Mutating an antibody Fv against HigB

The target is the endoribonuclease HigB from Proteus vulgaris: MIKSFKHKGLKLLFEKGVTSGVPAQDVDRINDRLQAIDTATEIGELNRQIYKLHPLKGDREGYWSITVRANWRITFQFINGDAYILNYEDYH

The starting Fv, numbered sequentially along each chain, is: VH: EVQLVQSGAEVKKPGASVKVSCKASGYNFTSHAIHWVRQAPGQGLEWIGGIEPLFEYAIYRRKFQGRVTMTADTSTSTVYMELSSLRSEDTAVYYCARISSKSGDYWGQGTLVTVSS VL: DVQVTQSPSSLSASVGDRVTITCRSSQSDDDINLEDLFSWYLHKPGKAPQLLIYEASNRASGVPDRFSGSGSGTDFTLTISSLQPEDFATYYCMQYLGGRLTFGQGTKVEIK

The predicted pose of the binder on its target:
């Protein structure tokens, strides 16, 4: 279950259905991935080819990343079936 | 039934290494992290590190960084913790555990590691 | 590094007493709700640690009603409402965040 967000646009989309805080072209992909994160009970359920699930390292140790489009990713911590600190960010 | 079964007790000399195994059964091995926790005589519980078997992704407590390596073998559903450059202070019971508030905790039986001259 | 400070380090009590143990996390990020990430454990010599409380206030399966957990923000409390002879043990709080476990120093509960 999603428990917290860093990114306000993701929060508004998830909680209120407000789309103005994320790129219009990404709305459907973001919603698909937010639903998958919210319903996952184990990290392996997010290991789908199109998501390119991988752990982050260095200063982001403890975070996971899934791809939305090109270099744009949703990042989060996943602990005991819950997801925290969701962010939508460009990784170059 | 979820079970974590650890390898037997070890006696080592200072400067040696020890490798403790933890065989998991009763669940999808790559679905949960395995953590290593130790307790030295007269001391509290101390987290050493954890590993996500799915990517062999390990995070270590800073105190142990450089001395500990955690690995996973998905073909045998087994995680390993190797601690090098052993000192007498490393004498402890070492536990592996699957920590989950939603699925419950599962702990190995513990492995006594004794480091003595 | 996050620190979890537990108090007291030890206490002596009689059967039937109310016992209270506290933990405080040094984690200060307002975007993180620590209630979901805090647990309490009982540990007796020769046995693996036993989960008592998860998500700050939920009793684990088989844990008697005399054990309760509470807390919010960074401050968490374990209460034993009526101490029983089998409750003498060492108790630990634990925070699970960023893939890391952080235990408090422990509280040894001794029966007078």
């Amino acid at each position: 279950m999603i428990k917290s967000f860093k990114h306000k646009g993701l929060k508004l989309l998830f909680e209120k259905g407000v789309t103005s805080g994320v790129p219009a072209q990404d709305v459907d992909r973001i919603n698909d991935r937010l639903q998958a994160i919210d319903t996952a009970t184990e990290i392996g359920e997010l290991n789908r080819q199109i998501y390119k699930l991988h752990p982050l390292k260095g200063d982001r140790e403890g975070y996971w990343s899934i791809t939305v489009r090109a270099n744009w990713r949703i990042t989060f911590q996943f602990i005991n079936g819950d997801a925290y600190i969701l962010n939508y960010e460009d990784y170059h | 039934e979820v079970q974590l079964v650890q390898s037997g007790a070890e006696v080592k000399k200072p400067g040696a290494s020890v490798k403790v195994s933890c065989k998991a059964s009763g669940y999808n091995f790559t679905s949960h992290a395995i953590h290593w926790v130790r307790q030295a005589p007269g001391q509290g519980l101390e987290w050493i590190g954890g590993i996500e078997p799915l990517f062999e992704y390990a995070i270590y407590r800073r105190k142990f960084q450089g001395r500990v390596t955690m690995t996973a073998d998905t073909s045998t559903s087994t995680v390993y913790m190797e601690l090098s450059s052993l000192r007498s202070e490393d004498t402890a019971v070492y536990y592996c555990a699957r920590i989950s508030s939603k699925s419950g905790d599962y702990w190995g039986q513990g492995t006594l590691v004794t480091v003595s001259s | 590094d996050v620190q979890v400070t537990q108090s007291p380090s030890s206490l002596s009590a009689s059967v039937g007493d109310r016992v209270t143990i506290t933990c405080r996390s040094s984690q200060s990020d307002d975007d993180i709700n620590l209630e979901d990430l805090f647990s309490w454990y009982l540990h007796k010599p020769g046995k693996a640690p036993q989960l008592l409380i998860y998500e700050a206030s939920n009793r684990a399966s088989g844990v008697p009603d005399r054990f309760s957990g509470s807390g919010s923000g960074t401050d968490f409390t374990l209460t034993i409402s009526s101490l029983q002879p089998e409750d003498f043990a060492t108790y630990y709080c634990m925070q699970y965040l960023g893939g890391r476990l952080t235990f408090g120093q422990g509280t040894k509960v001794e029966i007078k």

All the structures and binding effects that follow are computed, and none is measured.

1. Under H:tyrosine 57 to histidine, H:serine 100 to threonine and L:leucine 97 to glutamine, the interface is predicted to become weaker. (H: and L: mark the heavy and light chains; unprefixed residues are HigB's.) H:Tyr57 rests on Pro55 and Trp64 and hydrogen-bonds to the backbone of Leu56 and Gly62. A shorter histidine may not reach, but with three mutations and no reliable model of the complex, that is a guess. We keep the starting design.

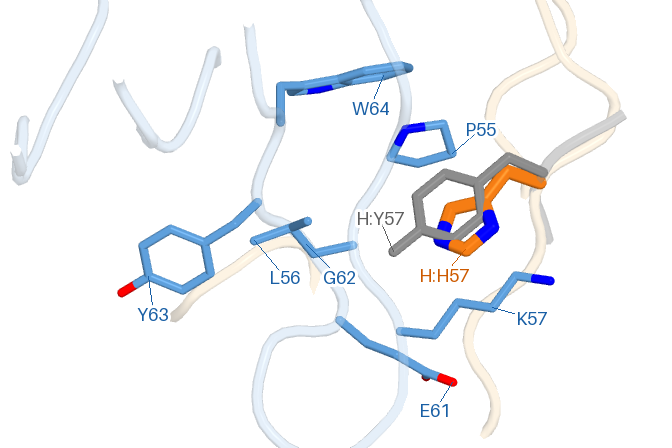
H:tyrosine 57 to histidine, with the old side chain gray, the new one orange, and target residues including Pro55, Leu56, Gly62 and Trp64 blue. Each close-up shows one of several predicted models, with close polar atoms joined by dashes; the description keeps to bonds found in a majority of the models.

2. It would seem that H:serine 101 to asparagine leaves predicted affinity higher. The serine only grazes Asn80, whereas the longer amide lies against Ile79 and hydrogen-bonds to Tyr84, which plausibly explains the gain. H:His32 and H:Ser100 also gain hydrogen bonds to Asn80, and L:Asp29 a salt bridge to Lys6. This becomes the running best.

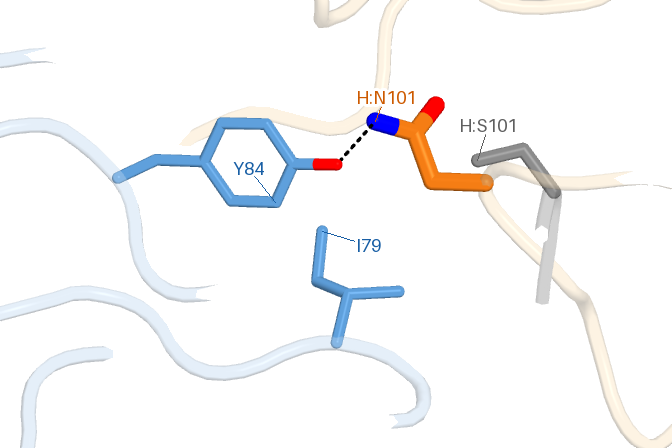
H:serine 101 to asparagine beside Ile79 and Tyr84, with the old binder overlaid on the new pose.

3. Next we assess H:serine 31 to glycine with L:glycine 98 to serine, and modelled binding is stronger than that of the running best. L:Ser98 keeps the backbone hydrogen bond to Gln77 and adds another through its hydroxyl. That may outweigh looser contact between H:Gly31 and Glu42, and the loss of L:Tyr96's backbone bond to Gln77, though neither mutation is tested alone. Both carry forward.

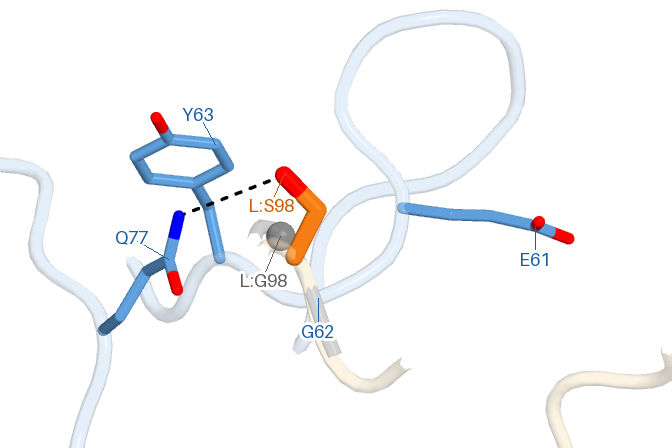
L:glycine 98 to serine, near Tyr63 and Gln77.

4. For H:isoleucine 99 to glutamine with L:tyrosine 96 to asparagine, the prediction is a large impairment. L:Tyr96 leans on Ile79, and H:Ile99 brushes it. Two polar amides may suit that hydrophobic spot poorly, but the variant cannot be placed with confidence, so we drop it without knowing the cause.

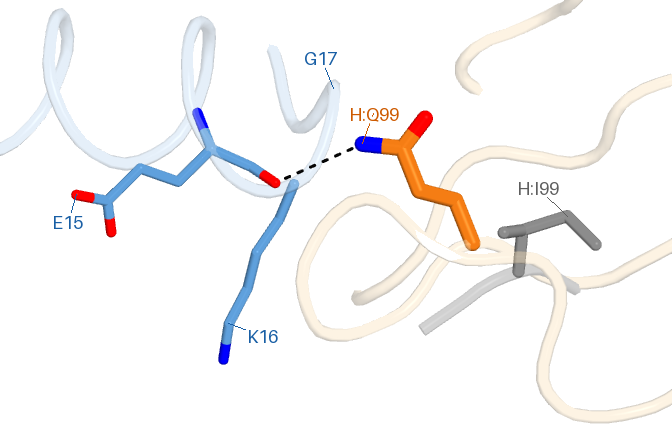
H:isoleucine 99 to glutamine, with Glu15, Lys16 and Gly17 and the old binder overlaid on the new pose.

5. With L:aspartate 29 to glutamine, the binder is expected to hold the target much as before. The neutral amide gives up the salt bridge to Lys6, which suggests that this charge pair contributes little. The running best stands.

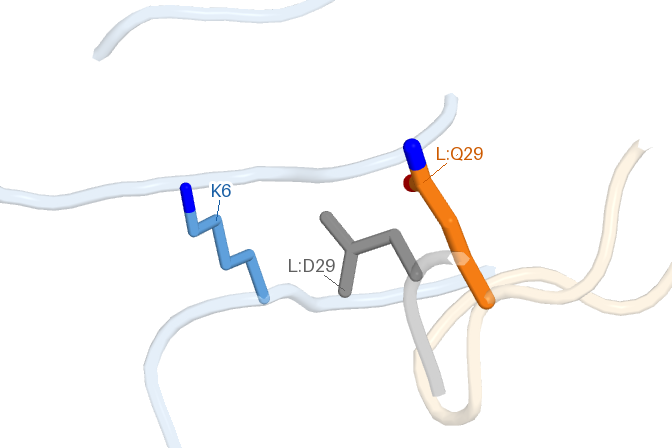
L:aspartate 29 to glutamine, shown with Lys6.

6. Under H:lysine 102 to arginine, the computed interface becomes weaker. Both side chains touch Asp82 and form a salt bridge with it, so the local contacts do not explain the decline. One possible cost lies elsewhere, in L:Ser98's lost side-chain bond to Gln77. The lysine stays.

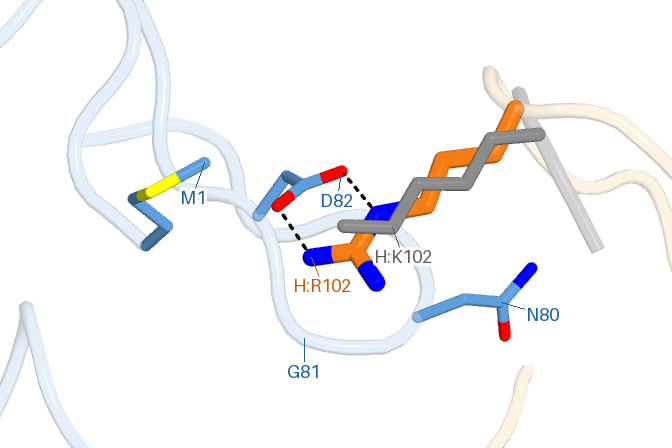
H:lysine 102 to arginine, near Asn80, Gly81 and Asp82.

7. It would seem that H:asparagine 28 to arginine leaves predicted affinity lower. A hydrogen bond to Glu42 becomes a salt bridge, but H:Lys102 loses its own bridge to Asp82 and sits near the like-charged Lys3, while L:Ser98 loses a bond to Gln77. The new pair apparently fails to repay those losses, and we keep the asparagine.

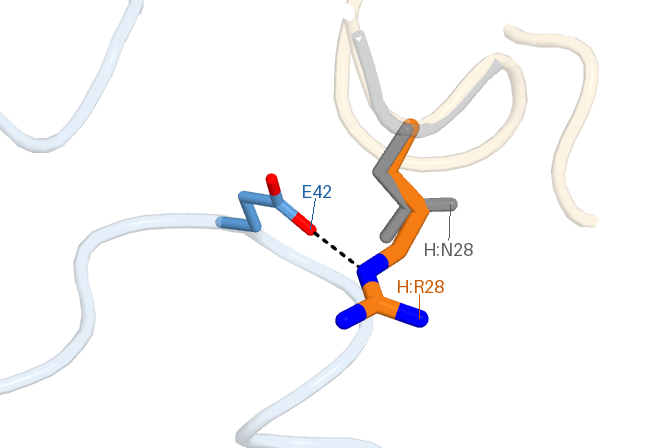
H:asparagine 28 to arginine, shown with Glu42.

8. The variant assessed here has H:glutamate 52 to valine and L:leucine 97 to valine, and its predicted binding is stronger than that of the running best. H:Val52 still meets Trp64, and a nonpolar side chain probably suits that ring better than a carboxylate. L:Val97 remains marginal to the interface, though we cannot separate the two effects. Meanwhile, H:Gly31 gains a backbone hydrogen bond with Ile43, and L:Asp31 a salt bridge with Lys6. We adopt both mutations.

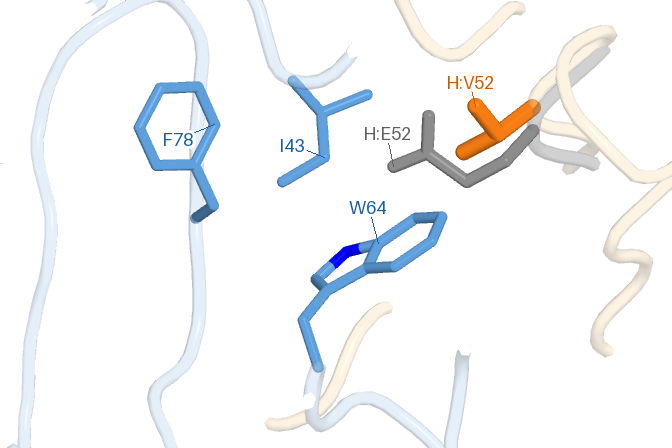
H:glutamate 52 to valine, with Ile43, Trp64 and Phe78.

9. For H:valine 52 to leucine with H:leucine 54 to phenylalanine, the forecast is severe impairment. H:Val52 sits against Trp64, while H:Leu54 skims that ring, Ile43 and Leu53. Enlarging both may crowd the patch, although no dependable bound structure emerges to show this. Neither is kept.

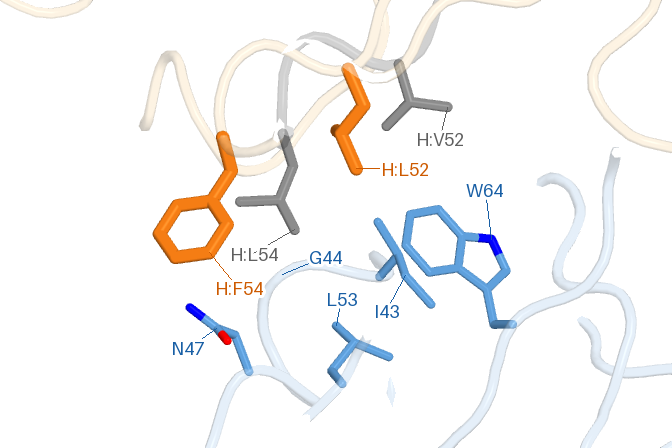
H:valine 52 to leucine and H:leucine 54 to phenylalanine, with Ile43, Asn47, Leu53 and Trp64.

10. With H:asparagine 28 to serine and H:histidine 32 to phenylalanine, the binder is predicted to bind about as before. Hydrogen bonds to Glu42, Asn80 and Ile43 disappear, while the phenyl ring lies against Glu42 and Asn80. Packing perhaps offsets the polar losses. The running best is unchanged.

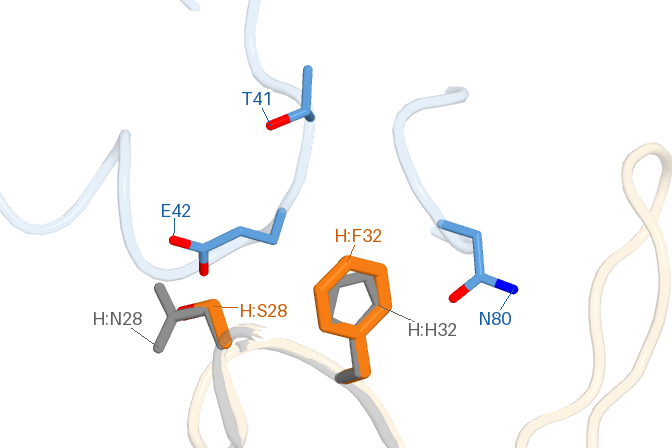
H:asparagine 28 to serine and H:histidine 32 to phenylalanine, with Thr41, Glu42 and Asn80.

11. Under H:glycine 31 to asparagine, H:aspartate 105 to glutamate and L:serine 98 to tyrosine, the modelled interface becomes far weaker. H:Asn31 bonds to Glu42 but loses the backbone link to Ile43. L:Tyr98 trades serine's side-chain bond to Gln77 for packing against Tyr63 and Gln77, and neither acid at H:105 makes steady contact. Small residues may fit H:31 and L:98 better, but the blame cannot be apportioned. We discard all three.

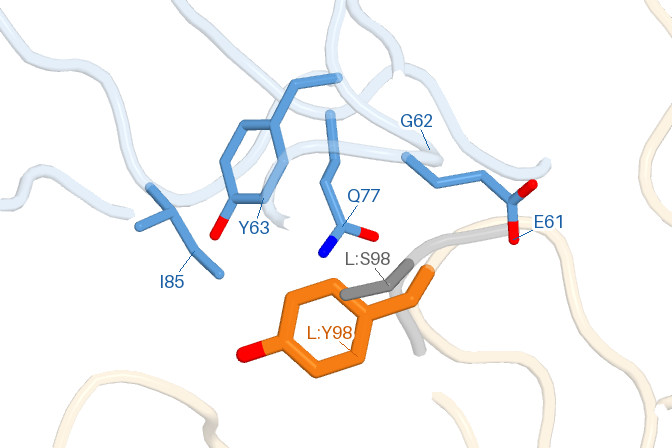
L:serine 98 to tyrosine, near Tyr63 and Gln77.

12. It would seem that H:isoleucine 59 to valine with L:isoleucine 32 to aspartate leaves computed affinity far lower. The valine still touches Glu61, whereas the aspartate gives up the hydrophobic contact with Ile85, making it the likelier culprit. Heavy-chain hydrogen bonds to Ile43 and Asn80 also vanish. Both isoleucines stay.

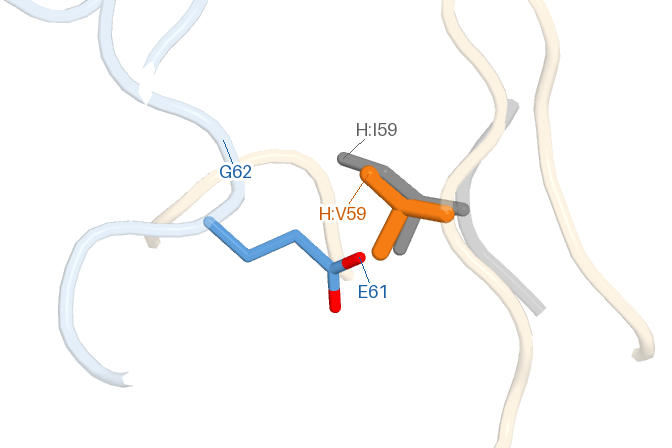
H:isoleucine 59 to valine, beside Glu61 and Gly62.

13. Here we assess H:isoleucine 99 to glutamine with L:serine 98 to alanine, and predicted binding is far weaker than that of the running best, which we retain. Alanine lacks the hydroxyl that bonds to Gln77, and glutamine might disturb H:Ile99's backbone bond to Asn80. As in design 4, no trustworthy pose results, casting suspicion on the shared H:Gln99.

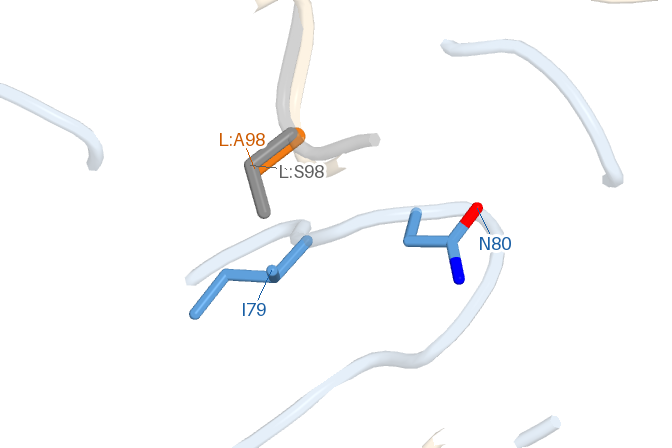
L:serine 98 to alanine, with Ile79 and Asn80 and the old binder overlaid on the new pose.

14. For H:serine 100 to histidine, L:aspartate 31 to tyrosine and L:tyrosine 96 to asparagine, the prediction is improvement. H:His100 settles against Asn80, which serine hardly reaches. L:Tyr31 exchanges a salt bridge for packing against Lys6 and Ile85, plus a backbone hydrogen bond to Ser4. The added packing may explain the joint gain. L:Asn96 still contacts Ile79, so this mutation, also in design 4, is tolerable here. All three are kept.

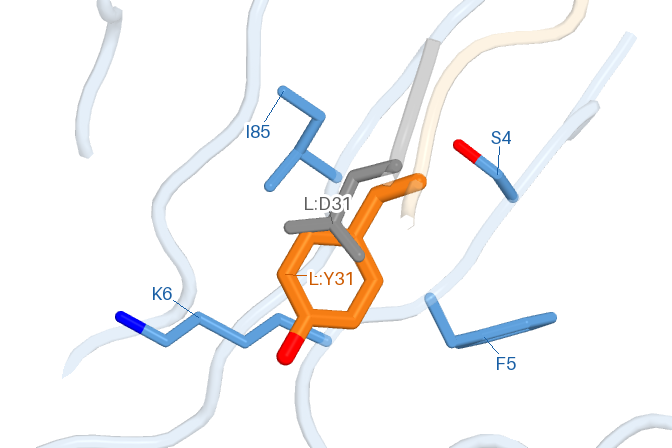
L:aspartate 31 to tyrosine, near Ser4, Lys6 and Ile85, with the old binder overlaid on the new pose.

Design 14 is the best overall and is predicted to bind far better than the start. It combines the mutations of designs 2, 3, 8 and 14: VH: EVQLVQSGAEVKKPGASVKVSCKASGYNFTGHAIHWVRQAPGQGLEWIGGIVPLFEYAIYRRKFQGRVTMTADTSTSTVYMELSSLRSEDTAVYYCARIHNKSGDYWGQGTLVTVSS VL: DVQVTQSPSSLSASVGDRVTITCRSSQSDDYINLEDLFSWYLHKPGKAPQLLIYEASNRASGVPDRFSGSGSGTDFTLTISSLQPEDFATYYCMQNVSGRLTFGQGTKVEIK

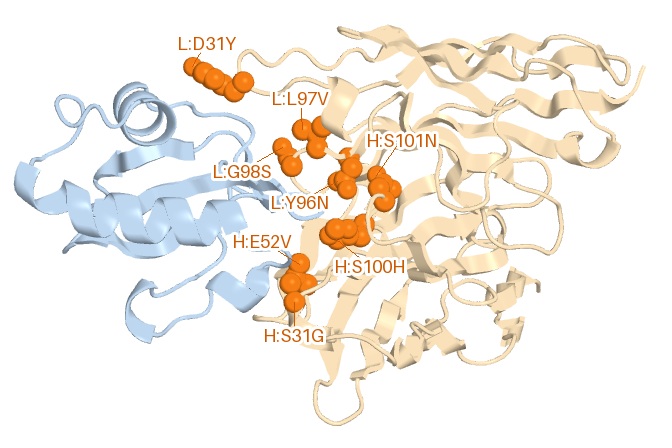
The final complex, with HigB pale blue, the binder pale orange and the mutated side chains as orange spheres.

So what does HigB want? Around Pro55 and Trp64, the predictions favor the aromatic H:Phe55 and H:Tyr57 beside a compact, nonpolar H:Val52. Across Ile79, Tyr84 and Ile85, they favor hydrophobic cover from L:Tyr31, L:Ile32 and L:Leu37. Polar partners complete the interface: a small hydroxyl at L:98 for Gln77, H:His100 and H:Asn101 for Asn80, and positive charges at H:Lys102 and L:Arg100 for Asp82 and Glu61.

The predictions argue against arginine at H:28 or H:102, even with a salt bridge in place. More tentatively, since these mutations come in groups, they discourage glutamine at H:99, aspartate at L:32, histidine at H:57, and extra bulk at H:52 and H:54 or at H:31 and L:98.